Biochemist: The target is the bacterial transcriptional antiterminator Rof.

Target sequence: MSHPSDPYTPINCEFHDVLEATATRRTEAVIRFLDDDGATQERETRIVTLSARDGVEYAELGTGERIRLDRLIAVGGSVLADFAPPA

Starting minibinder sequence: QLTLEDARFRGATLITEDGEEIEVASIEEIFRRLGVAAEPAATSPLRRQGVIYAEYEVEDEDGIRYSIRIAAPEPGSSSSYAKARAWLRRIN

Backbone model:
Amino acid sequence: MSHPSDPYTPINCEFHDVLEATATRRTEAVIRFLDDDGATQERETRIVTLSARDGVEYAELGTGERIRLDRLIAVGGSVLADFAPPA
Amino acid sequence: QLTLEDARFRGATLITEDGEEIEVASIEEIFRRLGVAAEPAATSPLRRQGVIYAEYEVEDEDGIRYSIRIAAPEPGSSSSYAKARAWLRRIN
């Protein structure tokens, strides 16, 4: 079964640019993502930074949550699924 | 890291916290604009999809610290980037 706990898959580079710009502007955005249980969550918060560890990339939210980039659904109206898949 | 040198020497579009886009001739120009004295070492460079990502943390003479995150196309890649992009944020 496909699950958010699956191995990390890099996201589309243009969506990654959206995340970088969002973090840089420090503005609050509506962020939708899958949590560890596979449930859709939504926050209105900022992206504090993007980080990488062992080849896995994360968005660190103003809520203190750290979300794998491939678990993101949407940020500020930009939807990950609307961007071309990387592979 | 194999691609650190390439990330440093490309022309770049610098994006600021205000959303301003500034064309810079090199990553070193960014360092000069901020008034940093020494070339910092990049941290945790990452390669994905024909793009090299790196981050620099720098400090100016006033103790203000910045993060500069770089995305640069690899030579010969089919990346959509025409040149490097850089995101500048104050971190303290």
């Amino acid at each position: 079964m496909s699950h958010p706990s699956d191995p990390y898959t890099p996201i589309n580079c243009e969506f990654h640019d959206v995340l970088e710009a969002t973090a840089t502007r420090r503005t609050e955005a509506v962020i939708r993502f899958l949590d560890d249980d596979g449930a859709t969550q939504e926050r209105e918060t900022r992206i504090v930074t993007l980080s990488a560890r062992d080849g896995v990339e994360y968005a660190e939210l103003g809520t203190g949550e750290r979300i794998r980039l491939d678990r993101l659904i949407a940020v500020g109206g930009s939807v990950l699924a609307d961007f071309a898949p990387p592979a | 890291q194999l691609t650190l040198e390439d990330a440093r020497f490309r022309g770049a579009t610098l994006i600021t916290e205000d959303g301003e886009e500034i064309e810079v001739a090199s990553i070193e120009e960014i360092f000069r604009r901020l008034g940093v004295a020494a070339e910092p070492a990049a941290t945790s460079p990452l390669r994905r999809q024909g793009v090299i990502y790196a981050e620099y943390e720098v400090e100016d003479e006033d103790g203000i610290r910045y993060s500069i995150r770089i995305a640069a196309p690899e030579p010969g890649s089919s990346s959509s980037y025409a040149k490097a992009r850089a995101w500048l944020r104050r971190i303290n």

All structures and changes in binding discussed here are computed predictions, unconfirmed by measurement.

The binder's loop residue Gln49 hydrogen-bonds to Rof's Ile11 backbone and touches Cys13 and Pro86, while binder Arg90 makes a backbone hydrogen bond to Rof's Arg26. How would Q49Y with R90Y change engagement?

Structural biologist: The pair is predicted to weaken it. No reliable binding arrangement emerges, so I cannot describe new contacts or blame either tyrosine alone. The starting design remains the parent sequence.

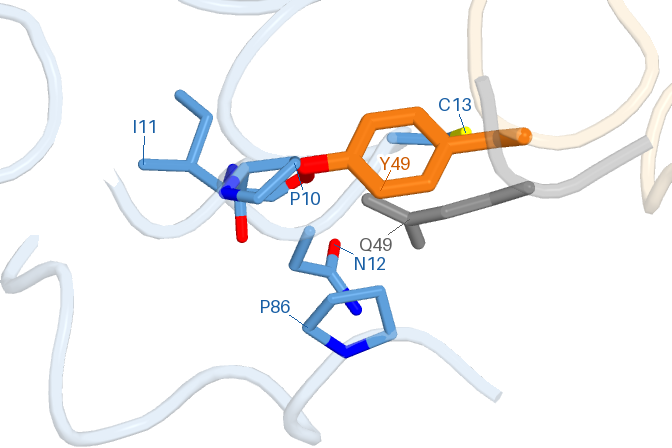
Q49Y near Rof's Ile11, Cys13 and Pro86, with the old side chain gray, the new one orange and target residues blue. Here and below, any dashes link polar atoms that lie close in one sampled model; the text goes by what most predictions agree on, which may be fewer bonds.

Biochemist: Binder Ile15, on the first strand, only grazes Rof's Thr24. Is binding better with I15N plus Q49H, which replaces that same glutamine?

Structural biologist: Yes, predicted binding improves, and both mutations enter the parent sequence. Asn15 still grazes Thr24, and His49 rests against Rof's Pro86 without the bond to Ile11. These contacts don't explain the gain, and neither mutation can take sole credit.

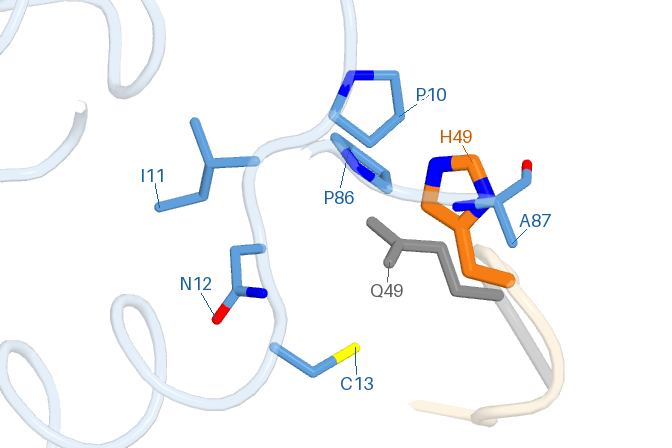
Q49H beside Rof's Pro10, Ile11, Cys13 and Pro86.

Biochemist: Ala82, in a binder loop, has no lasting contact with Rof. If we swap in A82P, does the binder hold on differently?

Structural biologist: Yes, it loses much of its predicted hold and has no dependable placement. Proline restricts the backbone, so it may distort the loop carrying neighboring Tyr81, which contacts Rof.

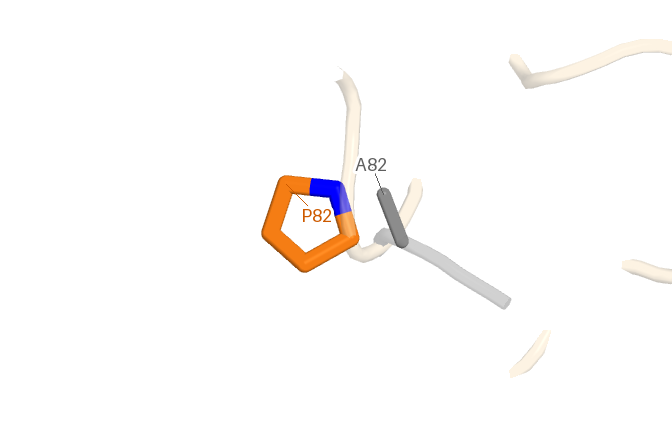
A82P, with the variant laid onto the earlier design's pose.

Biochemist: The binder's loop residue Glu17 touches Rof's Thr24 and forms a salt bridge with Arg26. Would E17T compromise the hold?

Structural biologist: Yes, that is the prediction. Thr17 hydrogen-bonds to the Thr24 backbone and lies against Arg26, but a neutral side chain cannot keep the salt bridge. That suggests negative charge is useful here.

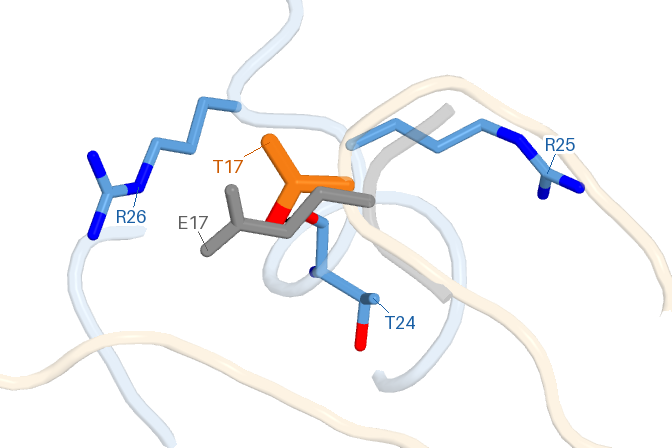
E17T beside Rof's Thr24, Arg25 and Arg26.

Biochemist: Binder Arg90, on the sixth strand, has that backbone bond to Rof's Arg26. True or false: R90P would favor binding.

Structural biologist: False; it is expected to disfavor binding. Pro90 loses the bond and only brushes Arg26, while neighboring Arg89 loses its bond to Rof's Val48 backbone. Proline lacks an amide hydrogen and fits strands poorly, which may explain this.

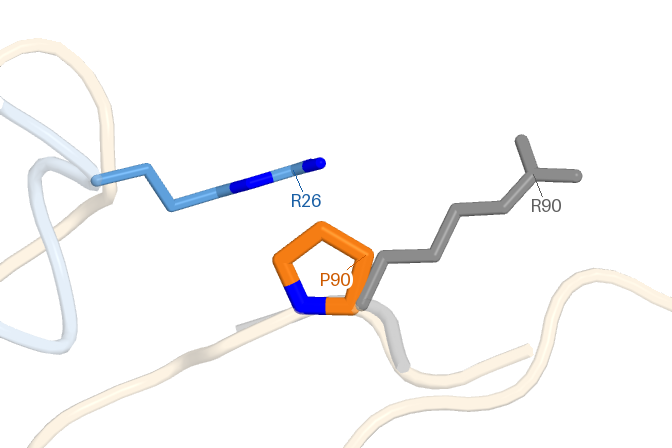
R90P beside Rof's Arg26.

Biochemist: Binder Tyr53, on the fourth strand, leans on Rof's His16. How would Y53F change engagement when combined with R90I, at the position bonded to Arg26?

Structural biologist: Modelled engagement weakens. Phe53 still meets His16 and Ile90 keeps the backbone bond, so the contacts offer no clear cause. The lost hydroxyl, the lost charge or both could matter.

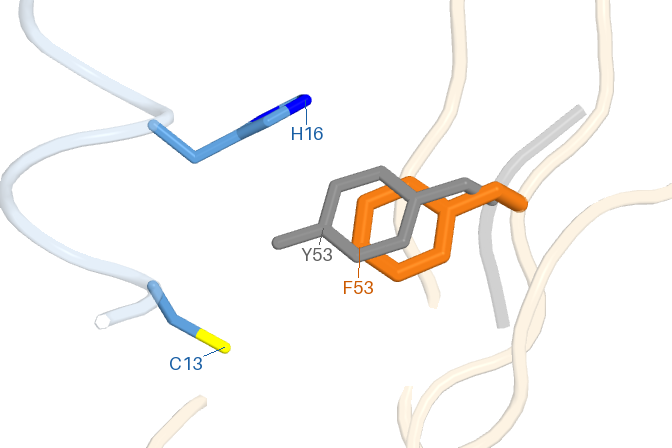
Y53F near Rof's Cys13 and His16.

Biochemist: Trp87, on the binder's sixth strand, lies across Asp17, Glu20 and Thr24 of a Rof helix. Is binding better with W87N?

Structural biologist: No, it is predicted to be far worse, with no convincing bound arrangement. Asparagine is probably too small to replace a broad ring spanning successive helical turns.

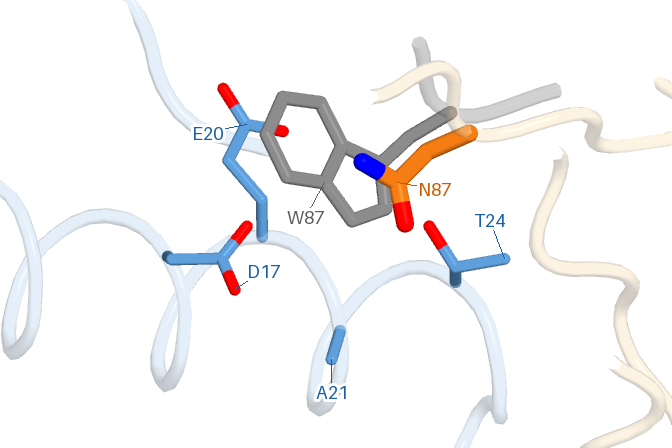
W87N with Rof's Asp17, Glu20, Ala21 and Thr24.

Biochemist: Back to binder Glu17, which touches Rof's Thr24 and pairs with Arg26. Does swapping in E17D alter the hold?

Structural biologist: Yes, the binder is predicted to hold on better, and E17D joins the parent sequence. The aspartate keeps both interactions, so the contacts alone don't explain the gain. Perhaps its shorter side chain gives up less freedom in forming the salt bridge.

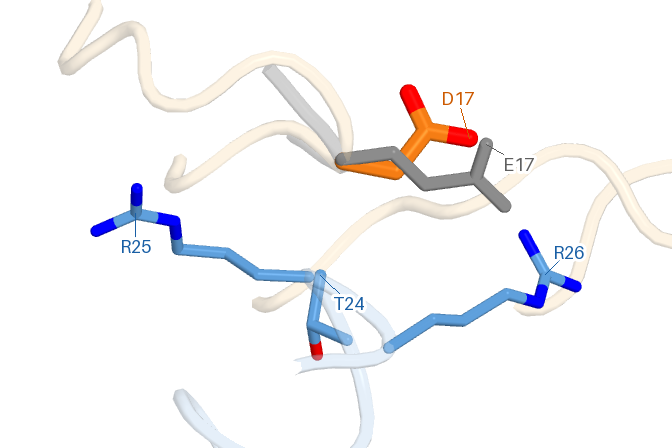
E17D beside Rof's Thr24, Arg25 and Arg26.

Biochemist: Binder Arg89, on the sixth strand, hydrogen-bonds to the backbones of Rof's Ala23 and Val48 and touches Thr24, but sits near the similarly charged Arg26. Would R89H compromise the hold?

Structural biologist: Yes, severely, according to the prediction, which settles on no trustworthy complex. Histidine probably cannot match arginine's reach in donating hydrogen bonds to those backbone carbonyls.

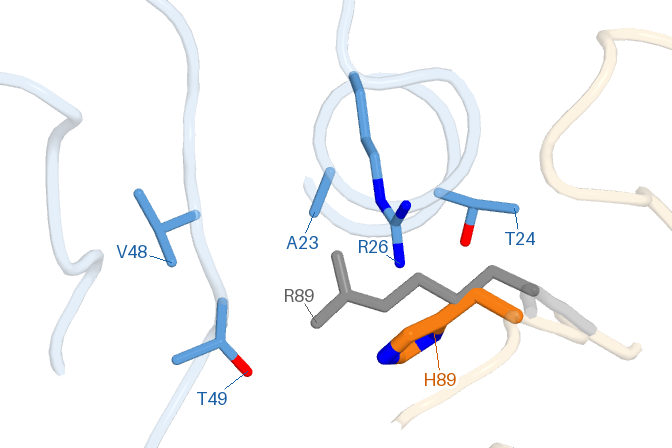
R89H among Rof's Ala23, Thr24, Arg26 and Val48.

Biochemist: Ala72, on the binder's fifth strand, makes no consistent contact with Rof. True or false: A72F would favor binding.

Structural biologist: False; computed binding is much poorer. Phe72 makes no consistent contact either, yet binder Asp17 loses its salt bridge to Rof's Arg26. The bulky ring may disturb the binder's own packing and affect the interface indirectly.

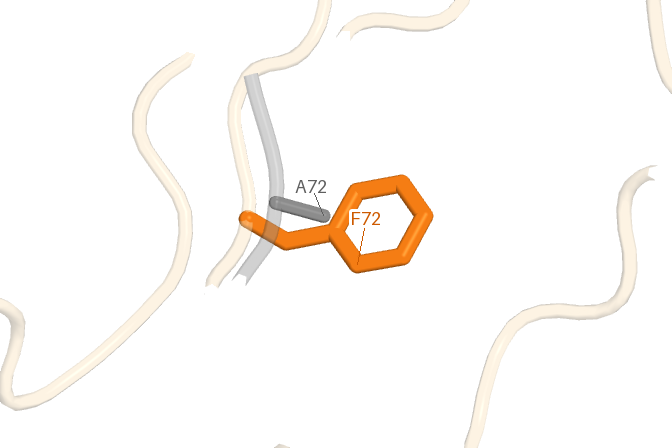
A72F in the binder, with no Rof residue close enough to be drawn.

Biochemist: How would W87R change engagement, replacing the binder's ring over Rof's Asp17, Glu20 and Thr24?

Structural biologist: It greatly weakens predicted engagement. The binder sits differently, with Arg87 hydrogen-bonding to Rof's His16 and pairing with Glu57. Even beside acidic residues, positive charge seems a poor substitute for tryptophan's flat surface.

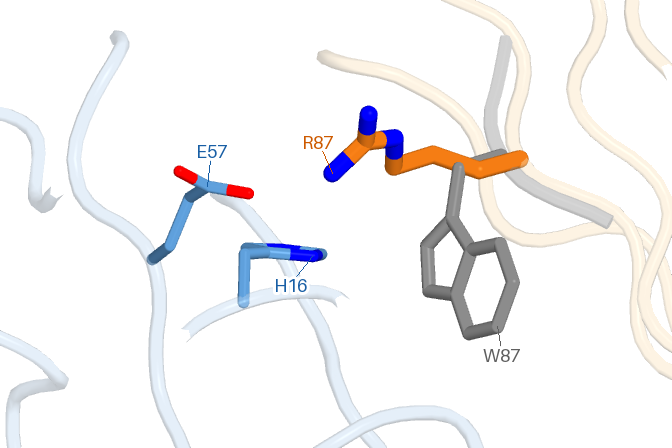
W87R near Rof's His16 and Glu57, with the old binder laid onto the new pose.

Biochemist: Next to that helix-covering tryptophan, binder Leu88 just skims Rof's Thr24. Is binding better with W87K and L88Y together?

Structural biologist: No, this design is predicted to bind far worse and cannot be placed reliably. The two effects cannot be separated, though the result fits the other replacements of Trp87.

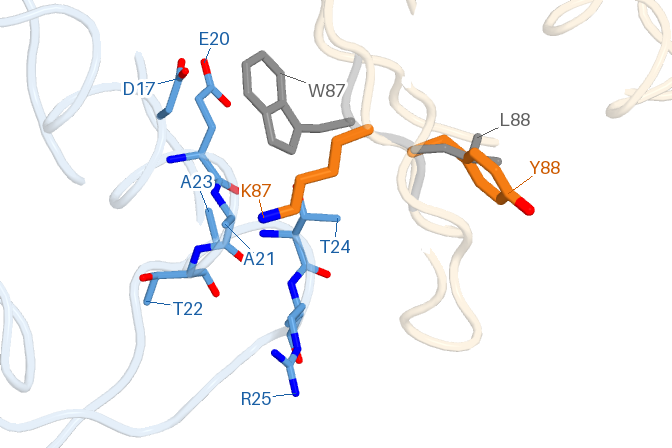
W87K and L88Y near Rof's Asp17, Glu20 and Thr24, with the variant laid onto the earlier design's pose.

Biochemist: Binder Arg69, on the fifth strand, lies against Rof's Glu20, forms a salt bridge with it and hydrogen-bonds to the Leu50 backbone. With R69K, is the hold any different?

Structural biologist: Yes, the modelled hold loosens. Lys69 keeps all those interactions, so the cause is unclear, although binder His49 slips off Rof's Pro10. Arginine's wider charged group may span the two partners more comfortably.

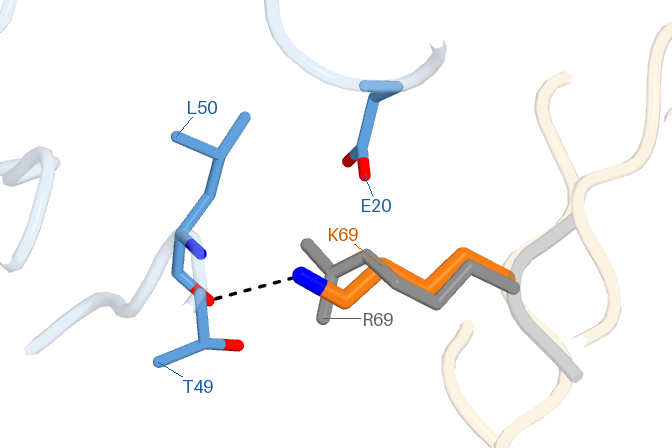
R69K with Rof's Glu20, Thr49 and Leu50.

Biochemist: Binder Arg89 bonds to Rof's Ala23 and Val48 backbones near the positive Arg26. Would reversing its charge with R89E compromise the hold?

Structural biologist: Yes, a large loss is predicted, leaving no well-defined complex. Glutamate might attract Arg26, but it cannot donate hydrogen bonds to carbonyls. Together with R89H, this suggests arginine's reach and bonding outweigh the nearby repulsion.

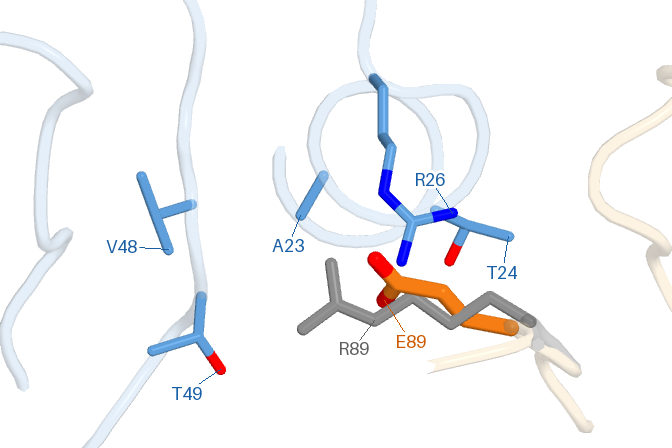
R89E near Rof's Ala23, Arg26 and Val48, with the variant laid onto the earlier design's pose.

Biochemist: Binder Tyr53 still rests on Rof's His16. True or false: relative to the parent sequence, Y53R would favor binding.

Structural biologist: True, and by a large predicted margin, so Y53R is carried forward. Arg53 stays against His16, hydrogen-bonds to it and to Rof's Cys13 backbone, and forms salt bridges with Rof's Asp17 and Glu20. Elsewhere, binder His49 bonds to Rof's Pro10 backbone, binder Val51 meets Cys13, and binder Arg85 pairs with Rof's Glu14. A long, positive hydrogen-bond donor appears to complement this acidic helix while preserving the packing that tyrosine supplied.

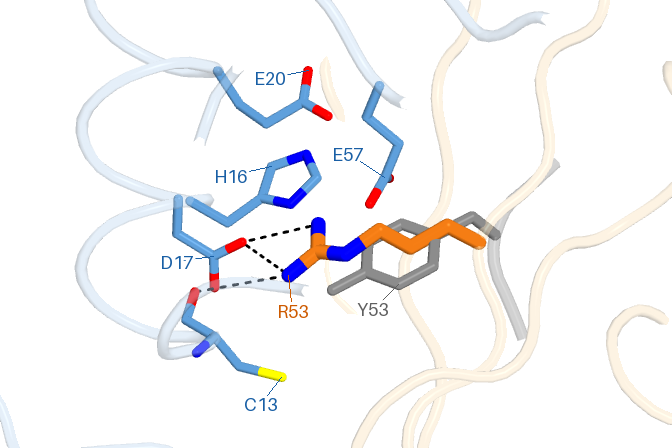
Y53R with Rof's Cys13, His16, Asp17 and Glu20.

Biochemist: Leu46, on the binder's third strand, sits against Rof's Glu57. How would L46G change engagement?

Structural biologist: It is expected to weaken engagement. Gly46 has no stable contact, and binder His49 and Arg53 lose their bonds to Rof's backbone. Glycine removes packing surface and may also loosen the strand.

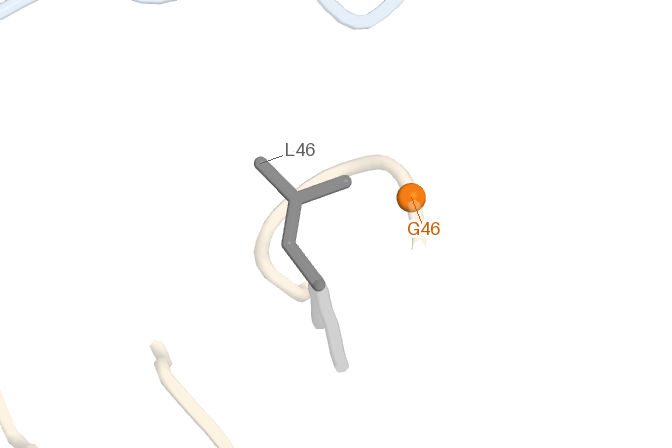
L46G, with the old binder laid onto the new pose.

Biochemist: On that strand, binder Arg48 touches Rof's Pro10, hydrogen-bonds to the Gly55 backbone and forms a salt bridge with Glu57. Is binding better with R48V?

Structural biologist: No, the prediction is far worse. Val48 keeps only the Pro10 contact, and binder His49, Arg53 and Arg89 also lose hydrogen bonds to Rof. Short, nonpolar valine cannot supply the polar links that probably secure this edge of the interface.

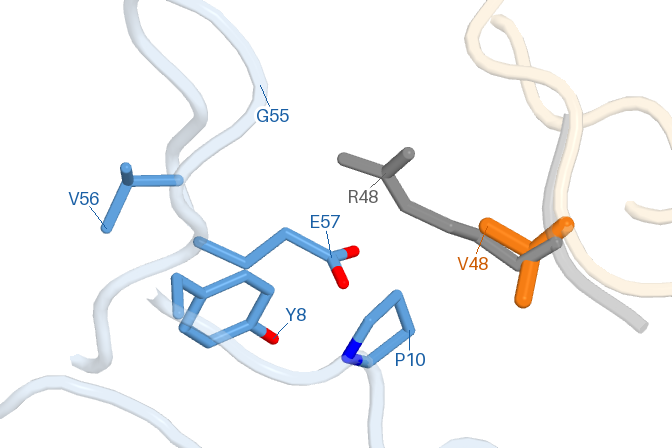
R48V among Rof's Pro10, Gly55 and Glu57.

Biochemist: Binder Val51, on the fourth strand, nestles against Rof's Cys13. If we swap in V51M, does the hold change?

Structural biologist: Yes, the binder is predicted to lose grip. Met51 scarcely meets Cys13, binder His49 loses contact with it, and the bonds from His49 and Arg53 to Rof's backbone disappear. The longer side chain may fit poorly and shift its neighbors.

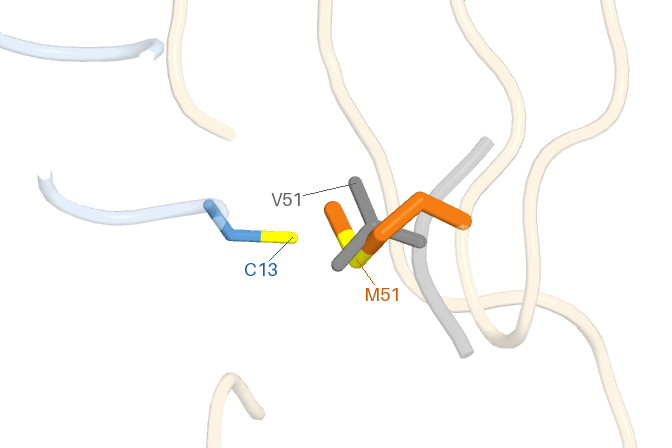
V51M beside Rof's Cys13.

Biochemist: Binder Arg85, on the sixth strand, forms salt bridges with Rof's Glu14 and Asp17. Would R85K compromise the hold?

Structural biologist: Unlikely; the predicted hold stays about the same, and the parent sequence keeps arginine. Lys85 pairs with Rof's Asp17 but not Glu14, suggesting that the Glu14 bridge is dispensable.

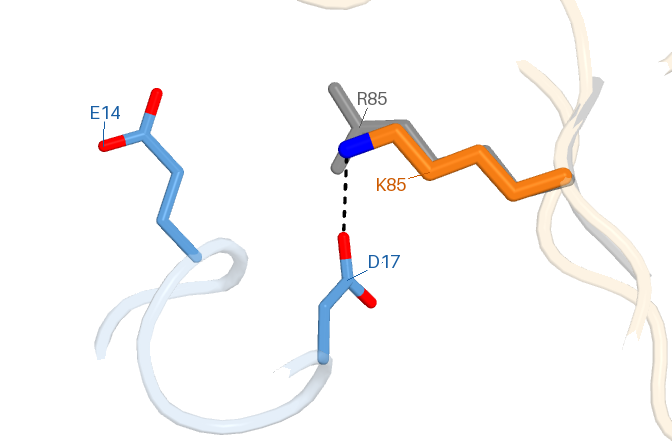
R85K with Rof's Glu14 and Asp17.

Biochemist: Which design comes out best overall?

Structural biologist: The one carrying I15N, E17D, Q49H and Y53R. It is predicted to bind far better than the starting design, and its interface is modelled with confidence.

Final sequence: QLTLEDARFRGATLNTDDGEEIEVASIEEIFRRLGVAAEPAATSPLRRHGVIRAEYEVEDEDGIRYSIRIAAPEPGSSSSYAKARAWLRRIN

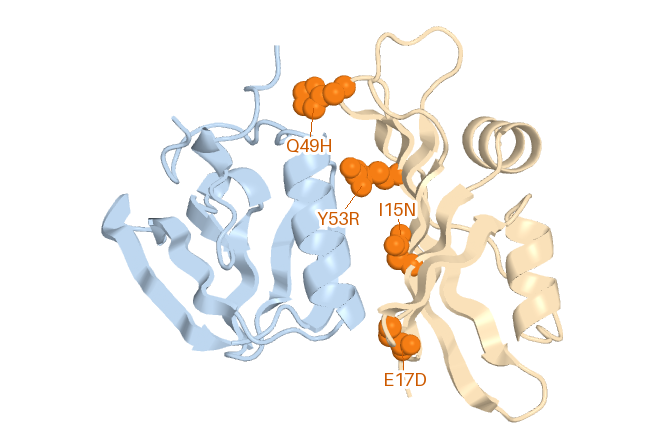
The whole final complex, with Rof pale blue, the binder pale orange and side chains that differ from the start as orange spheres.

Biochemist: What does Rof want from a binder, then?

Structural biologist: The predictions favor positive side chains facing Rof's acidic helix around Asp17 and Glu20: arginine at binder position 53, arginine over lysine at 69, and either at 85. Beside them, they favor the broad ring of Trp87. On the flanks, binder Arg48 reaches Rof's Gly55 and Glu57, binder Arg89 bonds to Rof's backbone, and an acid at binder position 17, preferably aspartate, pairs with Rof's Arg26. The binder's Leu46 and Val51 add close packing, while Asn15 and His49 are supported only as a pair.

The predictions argue against replacing the binder's Trp87, even with a positive residue, or shortening Arg48 or Arg89. They also disfavor proline at 82 or 90, glycine at 46, and extra bulk at 51 or 72, so even positions that make no lasting contact with Rof need care.